Biochemist: The surface this binder covers, on an antibiotic biosynthesis monooxygenase from Phnomibacter, is mostly two helical stretches, with greasy side chains set among charged and polar ones. The binder is a nanobody, and numbering simply counts along each chain as shown.

Target sequence: MQPLTRVVKLTLMPEHIEAFRQIFQEHKQHIAAFEGCLELNAYQDNQEPHVFFTISRWSHTQALDNYRYSEFFKLLWSRVKPMFAAKAVAHSMTVV

Starting nanobody: EVQLVESGGGLVQAGGSLRLSCVASGITLSRSANAWYRQPPGNERDWVATIAGSDIKYADSVKGRFTVSRDNAKNTLYLQMNSLEPEDTATYYCWDLLAYIWGQGTLVTVSS

Predicted structure:
């Protein structure tokens, strides 16, 4: 099984920027506790402060899928999705 | 109104046990993800455990010692804390994801 990197671009409504920062900080440890999560960080775009990228690294595809299809993720996503100004864009990638 | 009310905190000797309860009103815990957080004196709030449906996760520092559970009929979240150590001293907070609310906290003090 090959490790993968997952990048998600999130475009927030400006009024939700601080709420999103707080939500990520409060859930980072829980997300990182999923088996096979190797790294997890969020980054804010320096030029567009309403744009965030979450970058996570997973030991293999099933580890990421166990998180993405979890009850926790479903509930978290339903809570954060109304904060978005555009659809989230995600890529799962392998080191070249 | 929507409220989470924690209880069960107190003073306990190291190695001892406590069970915390969090009773919810105005929301249904089983439809959400619920968590325990704790804030040690003079420190930031730390994640302890989360329950969402059948999915249960623990912070590394409490694995094997703490158990989170939910009684849906009583709309109550529990934290069973065993093998307590002085570093477990904190105010423990109940939390609900969908309503995004905190309880008032219950103080746990673990003495040497």
């Amino acid at each position: 099984m090959q490790p993968l990197t997952r990048v998600v671009k999130l475009t927030l409504m400006p009024e939700h920027i601080e709420a999103f920062r707080q939500i990520f900080q409060e859930h980072k440890q829980h997300i990182a506790a999923f088996e096979g999560c190797l790294e997890l960080n969020a980054y804010q775009d320096n030029q567009e402060p309403h744009v965030f990228f979450t970058i996570s690294r997973w030991s293999h595809t099933q580890a990421l899928d166990n998180y993405r299809y979890s009850e926790f993720f479903k509930l978290l996503w339903s809570r954060v999705k109304p904060m978005f100004a555009a659809k989230a864009v995600a890529h799962s990638m392998t080191v070249v | 109104e929507v409220q989470l009310v924690e209880s069960g905190g107190g003073l306990v000797q190291a190695g001892g046990s406590l069970r915390l309860s969090c009773v919810a009103s105005g929301i249904t815990l089983s439809r959400s993800a619920n968590a325990w957080y704790r804030q040690p004196p003079g420190n930031e709030r730390d994640w302890v455990a989360t329950i969402a449906g059948s999915d249960i996760k623990y912070a590394d520092s409490v694995k094997g010692r703490f158990t989170v559970s939910r009684d849906n009929a009583k709309n109550t979240l529990y934290l069973q804390m065993n093998s307590l150590e002085p570093e477990d001293t904190a105010t423990y907070y109940c939390w609900d994801l969908l309503a995004y609310i905190w309880g008032q906290g219950t103080l746990v003090t673990v003495s040497s």

Structural biologist: One caution first: the structures and binding effects we discuss are all computed, and none has been measured. Each step changes two residues at once, so credit or blame is usually shared.

Biochemist: Step 1 is K57W with Y100M. Lys57, in CDR2, touches the target's His30 and Phe34. Tyr100, in CDR3, packs against the target's Ile23, Glu26 and Arg79 and hydrogen-bonds to Glu26. Would this variant outcompete the starting design?

Structural biologist: Yes, plausibly it would, by prediction, so both mutations are carried forward. Trp57 keeps its two contacts and adds the target's Phe72, where a broad aromatic ring probably suits the greasy surroundings. Met100 keeps Ile23 and Arg79 but gives up Glu26.

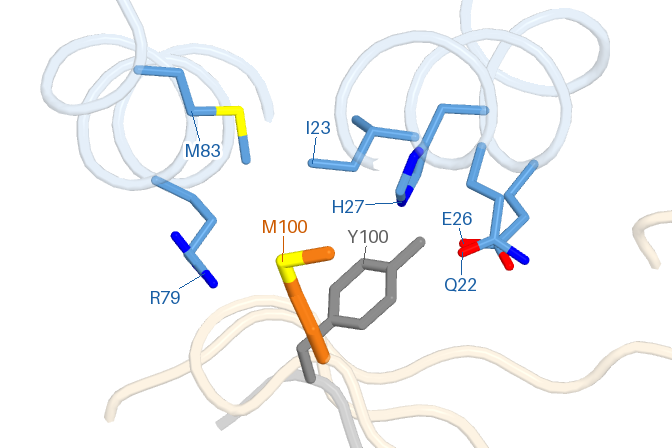
Close-up of Y100M near the target's Ile23, Glu26 and Arg79, with the old side chain gray, the new one orange and the target's residues blue. Here and below, any dashes link polar atoms that lie close in one sampled model; the discussion ignores those that don't recur across predictions.

Biochemist: Step 2 is S32G with A33G, both in CDR1. Ser32 grazes the target's Leu75; Ala33 lightly meets Phe72 and Leu75. Should I expect a boost in binding?

Structural biologist: No, expect a steep decline in the model, so the step 1 design stays. Gly33 loses Phe72, and the binder's Ala52 loses it too. Glycine has no side chain to offer a greasy neighbor, which may be part of the cost.

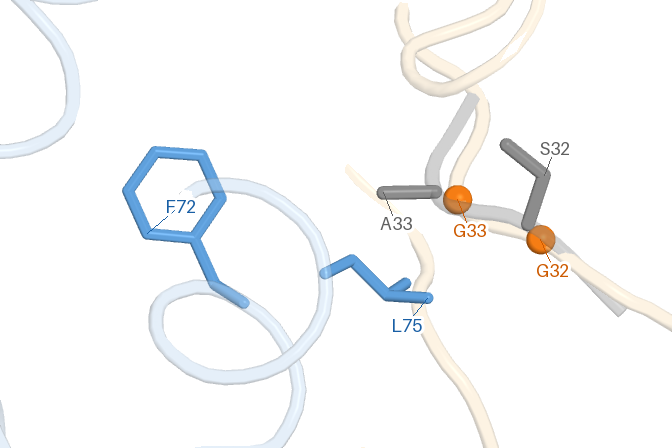
Close-up of A33G and S32G beside the target's Phe72 and Leu75.

Biochemist: Step 3 pairs D55R in CDR2 with L98K in CDR3. Asp55 only brushes the target's Glu71. Leu98 packs on Leu75, and its backbone hydrogen-bonds to Arg79. Does this damage binding to the target?

Structural biologist: It does; predicted binding suffers badly, and the pair is dropped. The model can't place this complex reliably, so there are no new contacts to read. Lys98 would bring a positive charge near the target's Arg79, a possible problem.

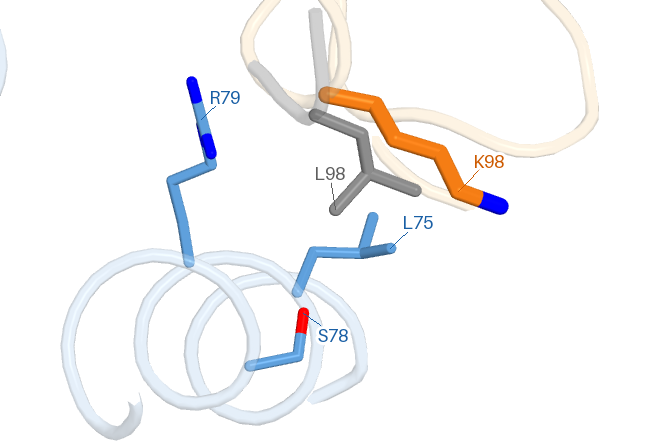
Close-up of L98K with the target's Leu75, Ser78 and Arg79.

Biochemist: Step 4 is A33P with L98V. The old residues are the ones we just met: Ala33 near the target's Phe72 and Leu75, Leu98 on Leu75 and Arg79. Would it beat the best design so far?

Structural biologist: No, plausibly it would lose by a wide margin, and the best design is unchanged. Again the predicted pose is too uncertain to interpret. Proline is rigid and may disturb the CDR1 loop, but the valine could matter as well.

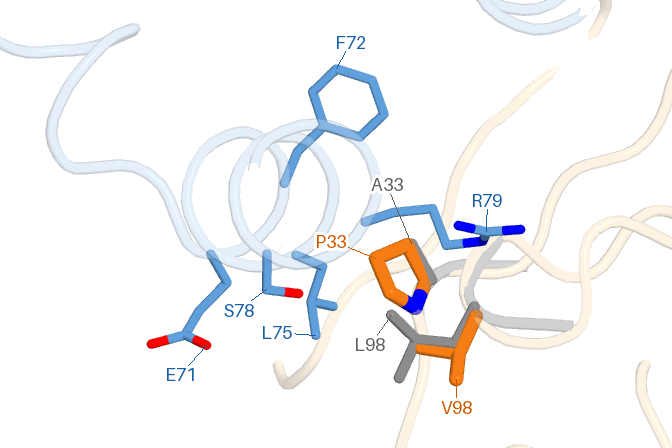
Close-up of L98V and A33P, laid onto the earlier design's pose, near the target's Phe72, Leu75 and Arg79.

Biochemist: Step 5 is R31K with L98E. Arg31, in CDR1, just grazes the target's Leu75, and Leu98 has the contacts already described. Should I expect a boost?

Structural biologist: Yes, a boost is likely on the model's account, and both mutations are kept. Lys31 grazes Leu75 as before. Glu98 gives up Leu75 but keeps the backbone hydrogen bond to Arg79, and its negative charge probably suits that positive neighbor. The binder's Ala33 now packs firmly on Phe72 and Leu75, while Trp95 trades His27 for Gln22.

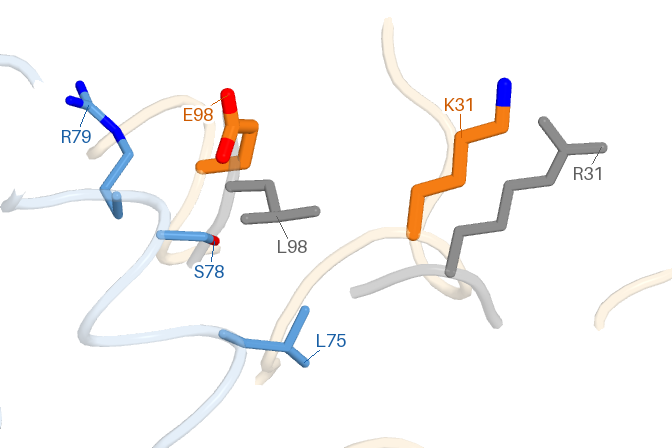
Close-up of L98E and R31K with the target's Leu75, Ser78 and Arg79.

Biochemist: Step 6 is A33S with W57D. Ala33 packs on the target's Phe72 and Leu75; Trp57 covers His30, Phe34 and Phe72. Does the change damage binding?

Structural biologist: It does; a large loss is predicted, and the step 5 design stands. No dependable pose comes back. Asp57 would swap a large aromatic surface for a small charged group beside two phenylalanines, a likely mismatch, though Ser33 may contribute.

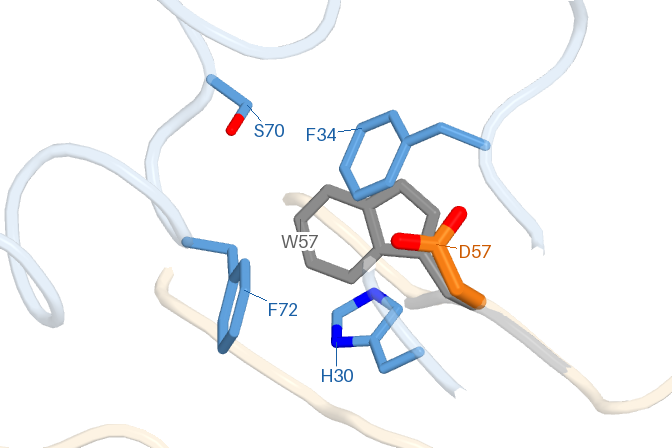
Close-up of W57D, laid onto the earlier design's pose, with the target's His30, Phe34 and Phe72.

Biochemist: Step 7 is N34T with D55E. Asn34, in CDR1, has no lasting contact with the target, and Asp55 brushes Glu71. Would this variant outcompete the best design so far?

Structural biologist: Yes, plausibly it would, according to the model, so it becomes the new best. Thr34 still has no lasting contact. Glu55 packs on the target's Glu71 and its side chain hydrogen-bonds to that residue's backbone; the longer side chain probably helps it reach. Trp95 regains His27, and Leu97 gains a backbone hydrogen bond to Arg79.

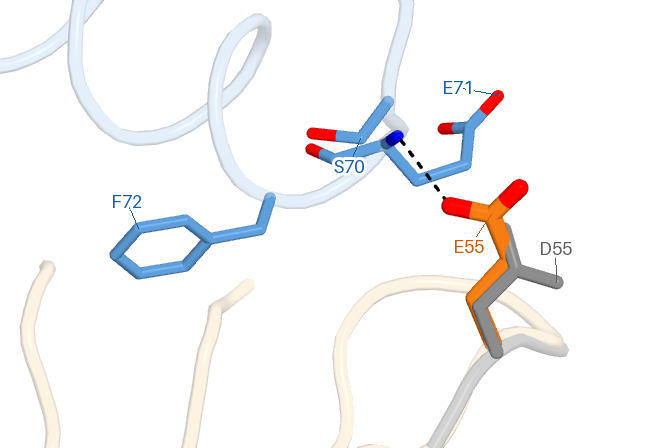
Close-up of D55E with the target's Ser70, Glu71 and Phe72.

Biochemist: Step 8 is W57H with W95S. Trp57 now covers the target's His30, Phe34, Ser70 and Phe72. Trp95, in CDR3, packs on Gln22, Glu26 and His27 and hydrogen-bonds to His27. Should I expect better binding?

Structural biologist: No, expect a decline, by prediction; the step 7 design remains the reference. His57 gains a hydrogen bond to His30 but loses Ser70 and Phe72, and Ser95 only grazes Glu26. Two large aromatic surfaces have shrunk, which probably outweighs the new bond.

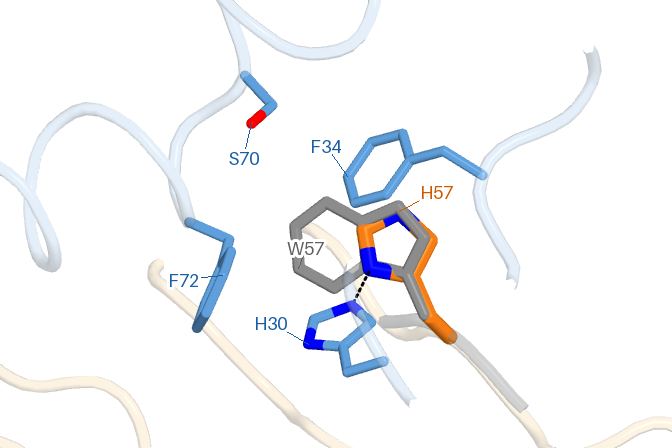
Close-up of W57H with the target's His30, Phe34, Ser70 and Phe72.

Biochemist: Step 9 is S32G with L97Y. Ser32 grazes the target's Leu75. Leu97, in CDR3, packs on Ile23, His27, Leu75, Leu76 and Arg79, with its backbone bonded to Arg79. Is binding damaged?

Structural biologist: It is, heavily, in the model's view, and neither mutation is kept. Tyr97 touches only His27 and Phe72 and loses the backbone bond. The bulkier, more polar side chain probably doesn't fit where leucine sat. The binder's Ala33, Ala52 and Trp95 each lose a contact too.

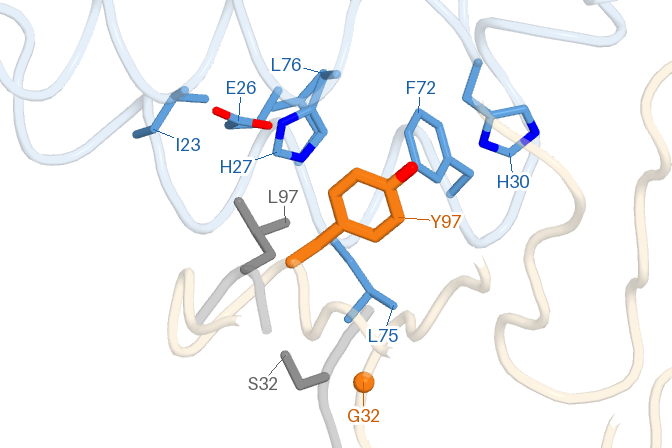
Close-up of L97Y and S32G with the target's Ile23, His27, Phe72 and Leu75.

Biochemist: Step 10 is W57G with E98L. Trp57 covers the same four target residues, and Glu98 makes its backbone hydrogen bond to Arg79. Would it outcompete the best design so far?

Structural biologist: No, plausibly it would lose, the prediction says, so the best design holds. Gly57 barely reaches His30, with no side chain to cover the phenylalanines. Leu98 keeps the backbone bond and packs on Arg79. Glu55 picks up contacts with Ser70 and Phe72, but Thr50 loses its hydrogen bond to His30.

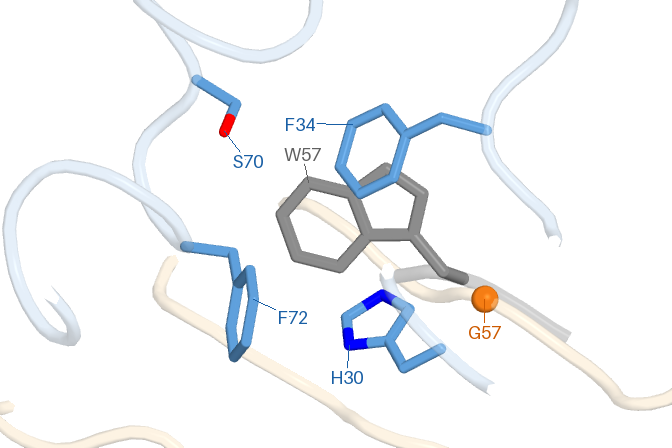
Close-up of W57G with the target's His30, Phe34, Ser70 and Phe72.

Biochemist: Step 11 is W57V with W95H, at the same two tryptophans as step 8, with the same contacts at stake. Should I expect a boost?

Structural biologist: No, expect a sharp decline in predicted binding, and the pair is discarded. The complex has no trustworthy pose, so contacts can't explain the loss. Both replacements are smaller than tryptophan, which may leave the surface less well covered.

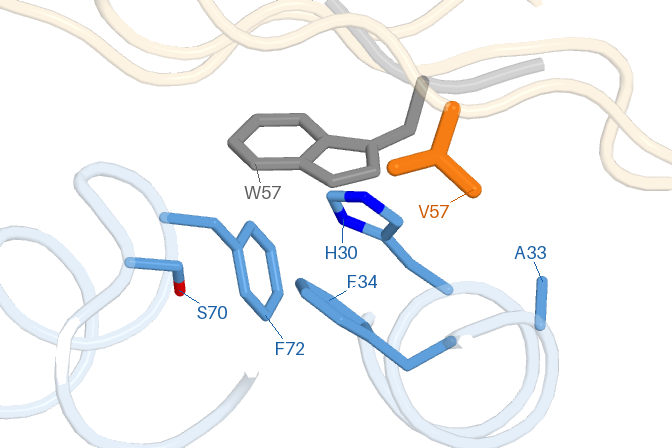
Close-up of W57V with the target's His30, Phe34, Ser70 and Phe72.

Biochemist: Step 12 is T50M in CDR2 with L97R. Thr50 hydrogen-bonds to the target's His30 and packs on His30 and Phe72; Leu97 has its wide set of contacts. Does this harm binding?

Structural biologist: It does; the model expects a severe loss, and the best design stays. The pose is unreliable here too. Arg97 would put a positive charge among greasy residues and close to the target's Arg79, a plausible reason for trouble.

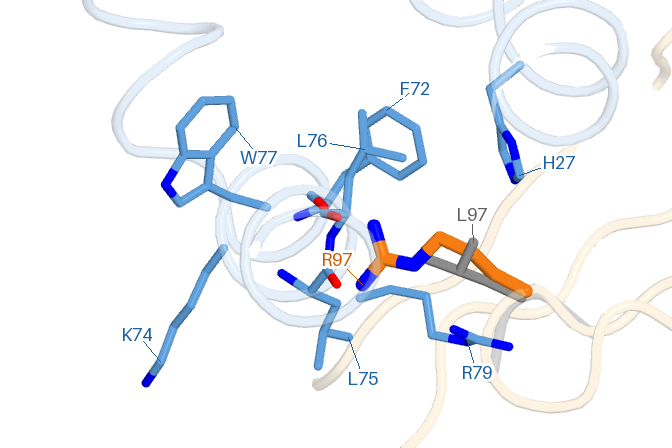
Close-up of L97R, laid onto the earlier design's pose, with the target's His27, Leu75, Leu76 and Arg79.

Biochemist: Step 13 is W95Y with L97F. Trp95 packs on the target's Gln22, Glu26 and His27, and Leu97 sits beside it on Ile23, His27, Leu75, Leu76 and Arg79. Would this one win?

Structural biologist: No, plausibly it would lose badly, by prediction, and nothing is carried forward. Tyr95 keeps only Glu26, and Phe97 touches just His27 and Phe72. Phe97 is greasy but larger than leucine, so size may be the difficulty. Met100 also loses Ala19 and Arg79.

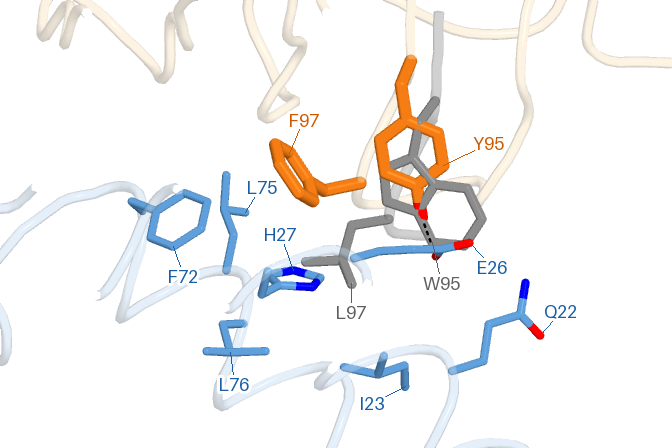
Close-up of L97F and W95Y with the target's Gln22, Glu26, His27 and Leu75.

Biochemist: Step 14 is T50N, again with L97F. Thr50 has its hydrogen bond to the target's His30 and its contact with Phe72. Should I expect a gain?

Structural biologist: No, expect a large drop in modelled binding; the best design is untouched. With no clear pose, the contacts can't say how much is due to Asn50 and how much to Phe97.

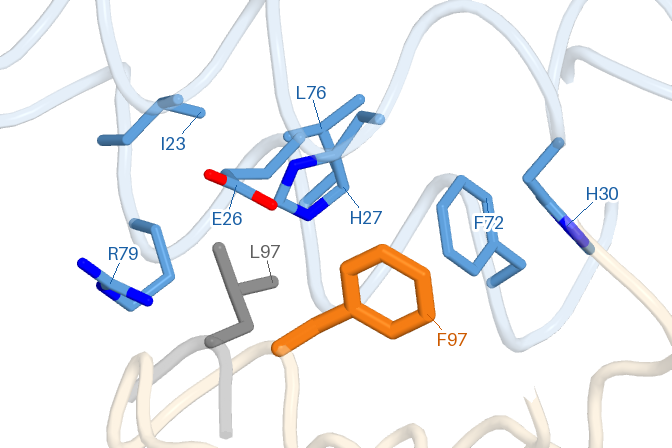
Close-up of L97F with the target's Ile23, His27, Phe72 and Arg79.

Biochemist: Step 15 is A52V with L97I. Ala52, in CDR2, packs on the target's Glu71 and Phe72, and Leu97 is as before. Does it damage binding?

Structural biologist: It does; predicted binding falls far, and both mutations are dropped. The pose can't be trusted. Isoleucine matches leucine in size and greasiness but branches differently, so shape may matter at 97, unless Val52 is to blame.

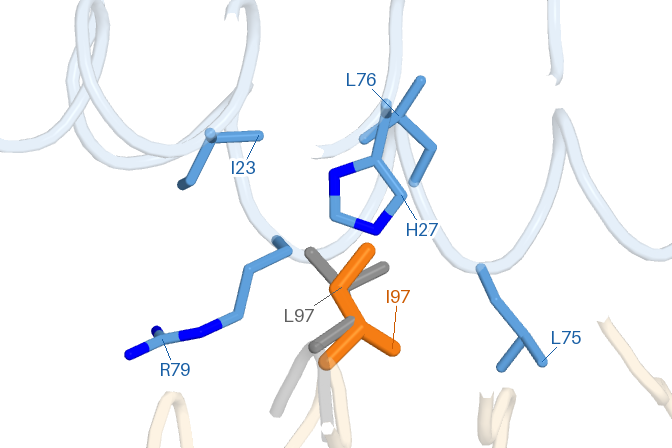
Close-up of L97I with the target's Ile23, His27, Leu75 and Arg79.

Biochemist: Step 16 is E55Q with L97G. Glu55 packs on the target's Glu71 and hydrogen-bonds to its backbone; Leu97 keeps its usual neighbors. Would it outcompete the best design so far?

Structural biologist: No, plausibly it would lose by a lot, the model suggests, so the best design is retained. Gln55 keeps both contacts with Glu71, whereas Gly97 only grazes Arg79. That points toward the missing leucine side chain, without proving it.

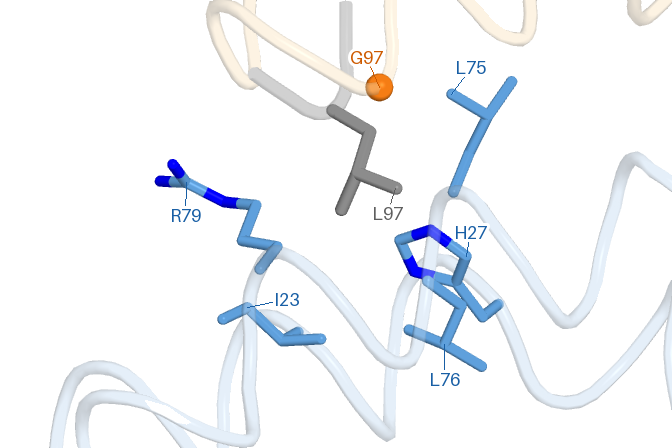
Close-up of L97G with the target's Ile23, His27, Leu75 and Arg79.

Biochemist: Step 17 is T50S with L97Y. Thr50 bonds to the target's His30 and packs on His30 and Phe72; Leu97 is the other residue replaced. Should I expect a boost?

Structural biologist: No, expect a marked decline, computationally speaking, and no change to the best design. Ser50 keeps His30, bond included, but loses Phe72, perhaps for want of threonine's methyl group. Tyr97 again meets only His27 and Phe72, and Trp95 loses its bond to His27.

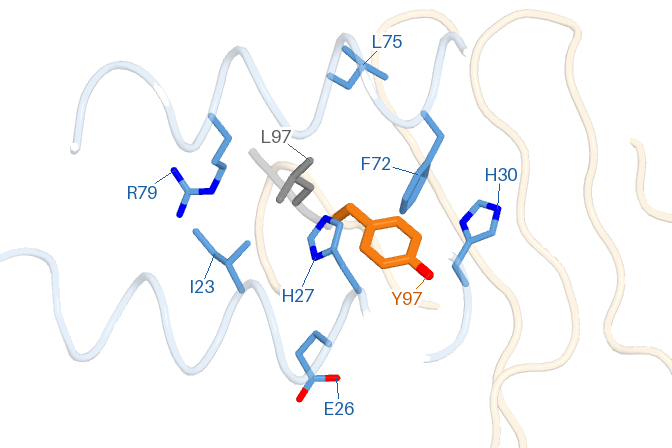
Close-up of L97Y with the target's His27, Phe72, Leu75 and Arg79.

Biochemist: Step 18 is A33N with G53T. Ala33 packs on the target's Phe72 and Leu75; Gly53, in CDR2, grazes Glu71 and Leu75. Is binding damaged?

Structural biologist: It is; the prediction is worse, and the best design stays. Yet Asn33 keeps both contacts and adds a side-chain hydrogen bond to Phe72's backbone, while Thr53's backbone bonds to Glu71. Elsewhere, Ala52 loses Phe72, and Trp95 loses Gln22 and its bond to His27. The contacts don't settle why the losses win out.

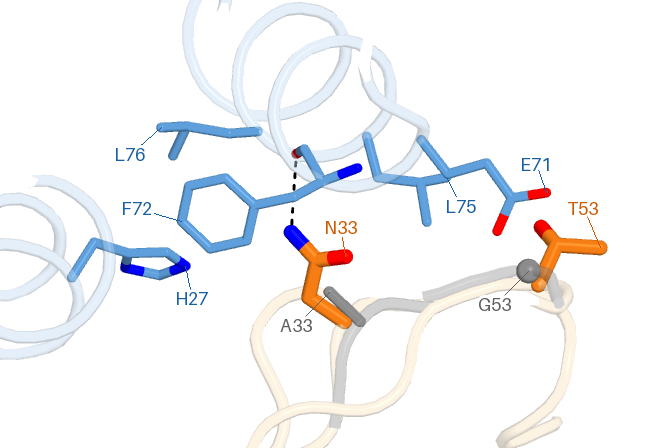
Close-up of A33N and G53T with the target's Glu71, Phe72 and Leu75.

Biochemist: Step 19 is E55I with L97G. Glu55 holds the target's Glu71 through packing and a hydrogen bond to its backbone, and Leu97 has its broad contacts. Would this variant come out ahead?

Structural biologist: No, plausibly it would lose heavily, as modelled, and it is not kept. There is no dependable pose. Ile55 can't make a side-chain hydrogen bond, and Gly97 has no side chain to pack, so either could contribute.

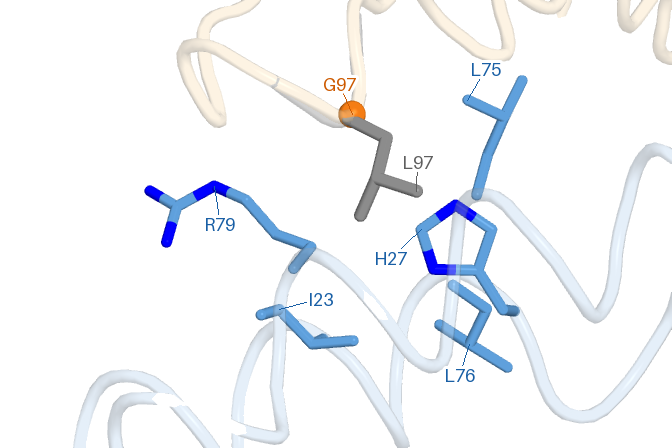
Close-up of L97G, laid onto the earlier design's pose, with the target's Ile23, His27, Leu75 and Arg79.

Biochemist: Which design finishes as the overall best?

Structural biologist: The one from step 7, carrying K57W, Y100M, R31K, L98E, N34T and D55E. It is predicted to bind far better than the start, with a confident modelled interface.

Final nanobody: EVQLVESGGGLVQAGGSLRLSCVASGITLSKSATAWYRQPPGNERDWVATIAGSEIWYADSVKGRFTVSRDNAKNTLYLQMNSLEPEDTATYYCWDLEAMIWGQGTLVTVSS

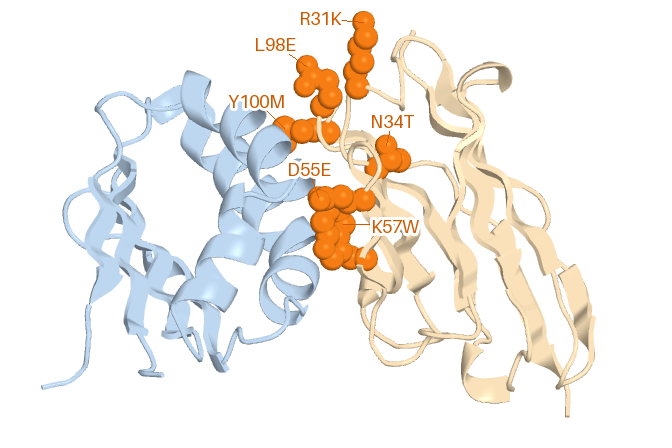
The whole final complex, with the target pale blue, the binder pale orange and the side chains that differ from the start shown as orange spheres.

Biochemist: So what does this target want from a binder?

Structural biologist: The predictions favor leucine at 97, nestled among the target's Ile23, His27, Leu75, Leu76 and Arg79. Tyrosine, phenylalanine, isoleucine, glycine and arginine all came with large losses, whatever the partner mutation. That is the most consistent signal, though never isolated.

They also favor a broad aromatic at 57, over the target's His30, Phe34 and Phe72; aspartate, histidine, glycine and valine all sat in losing pairs. Tryptophan at 95 looks similar, beside Gln22, Glu26 and His27, since serine, histidine and tyrosine fared no better.

At 55, glutamate is favored for reaching Glu71's backbone. At 98, glutamate near Arg79 looks better than leucine, lysine or valine. Small alanine is the safest choice at 33, and methionine at 100 arrived in a winning pair. Keep Thr50 and Ala52 too, though their replacements were only tried alongside changes at 97. Framework residues Tyr37, Trp47 and Trp102 also touch the target, but were never varied.

What to avoid, then, is positive charge near Arg79, shrinking the tryptophans, and disturbing Leu97. An added hydrogen bond is no guarantee either: steps 8 and 18 each gained some and were still predicted to be worse.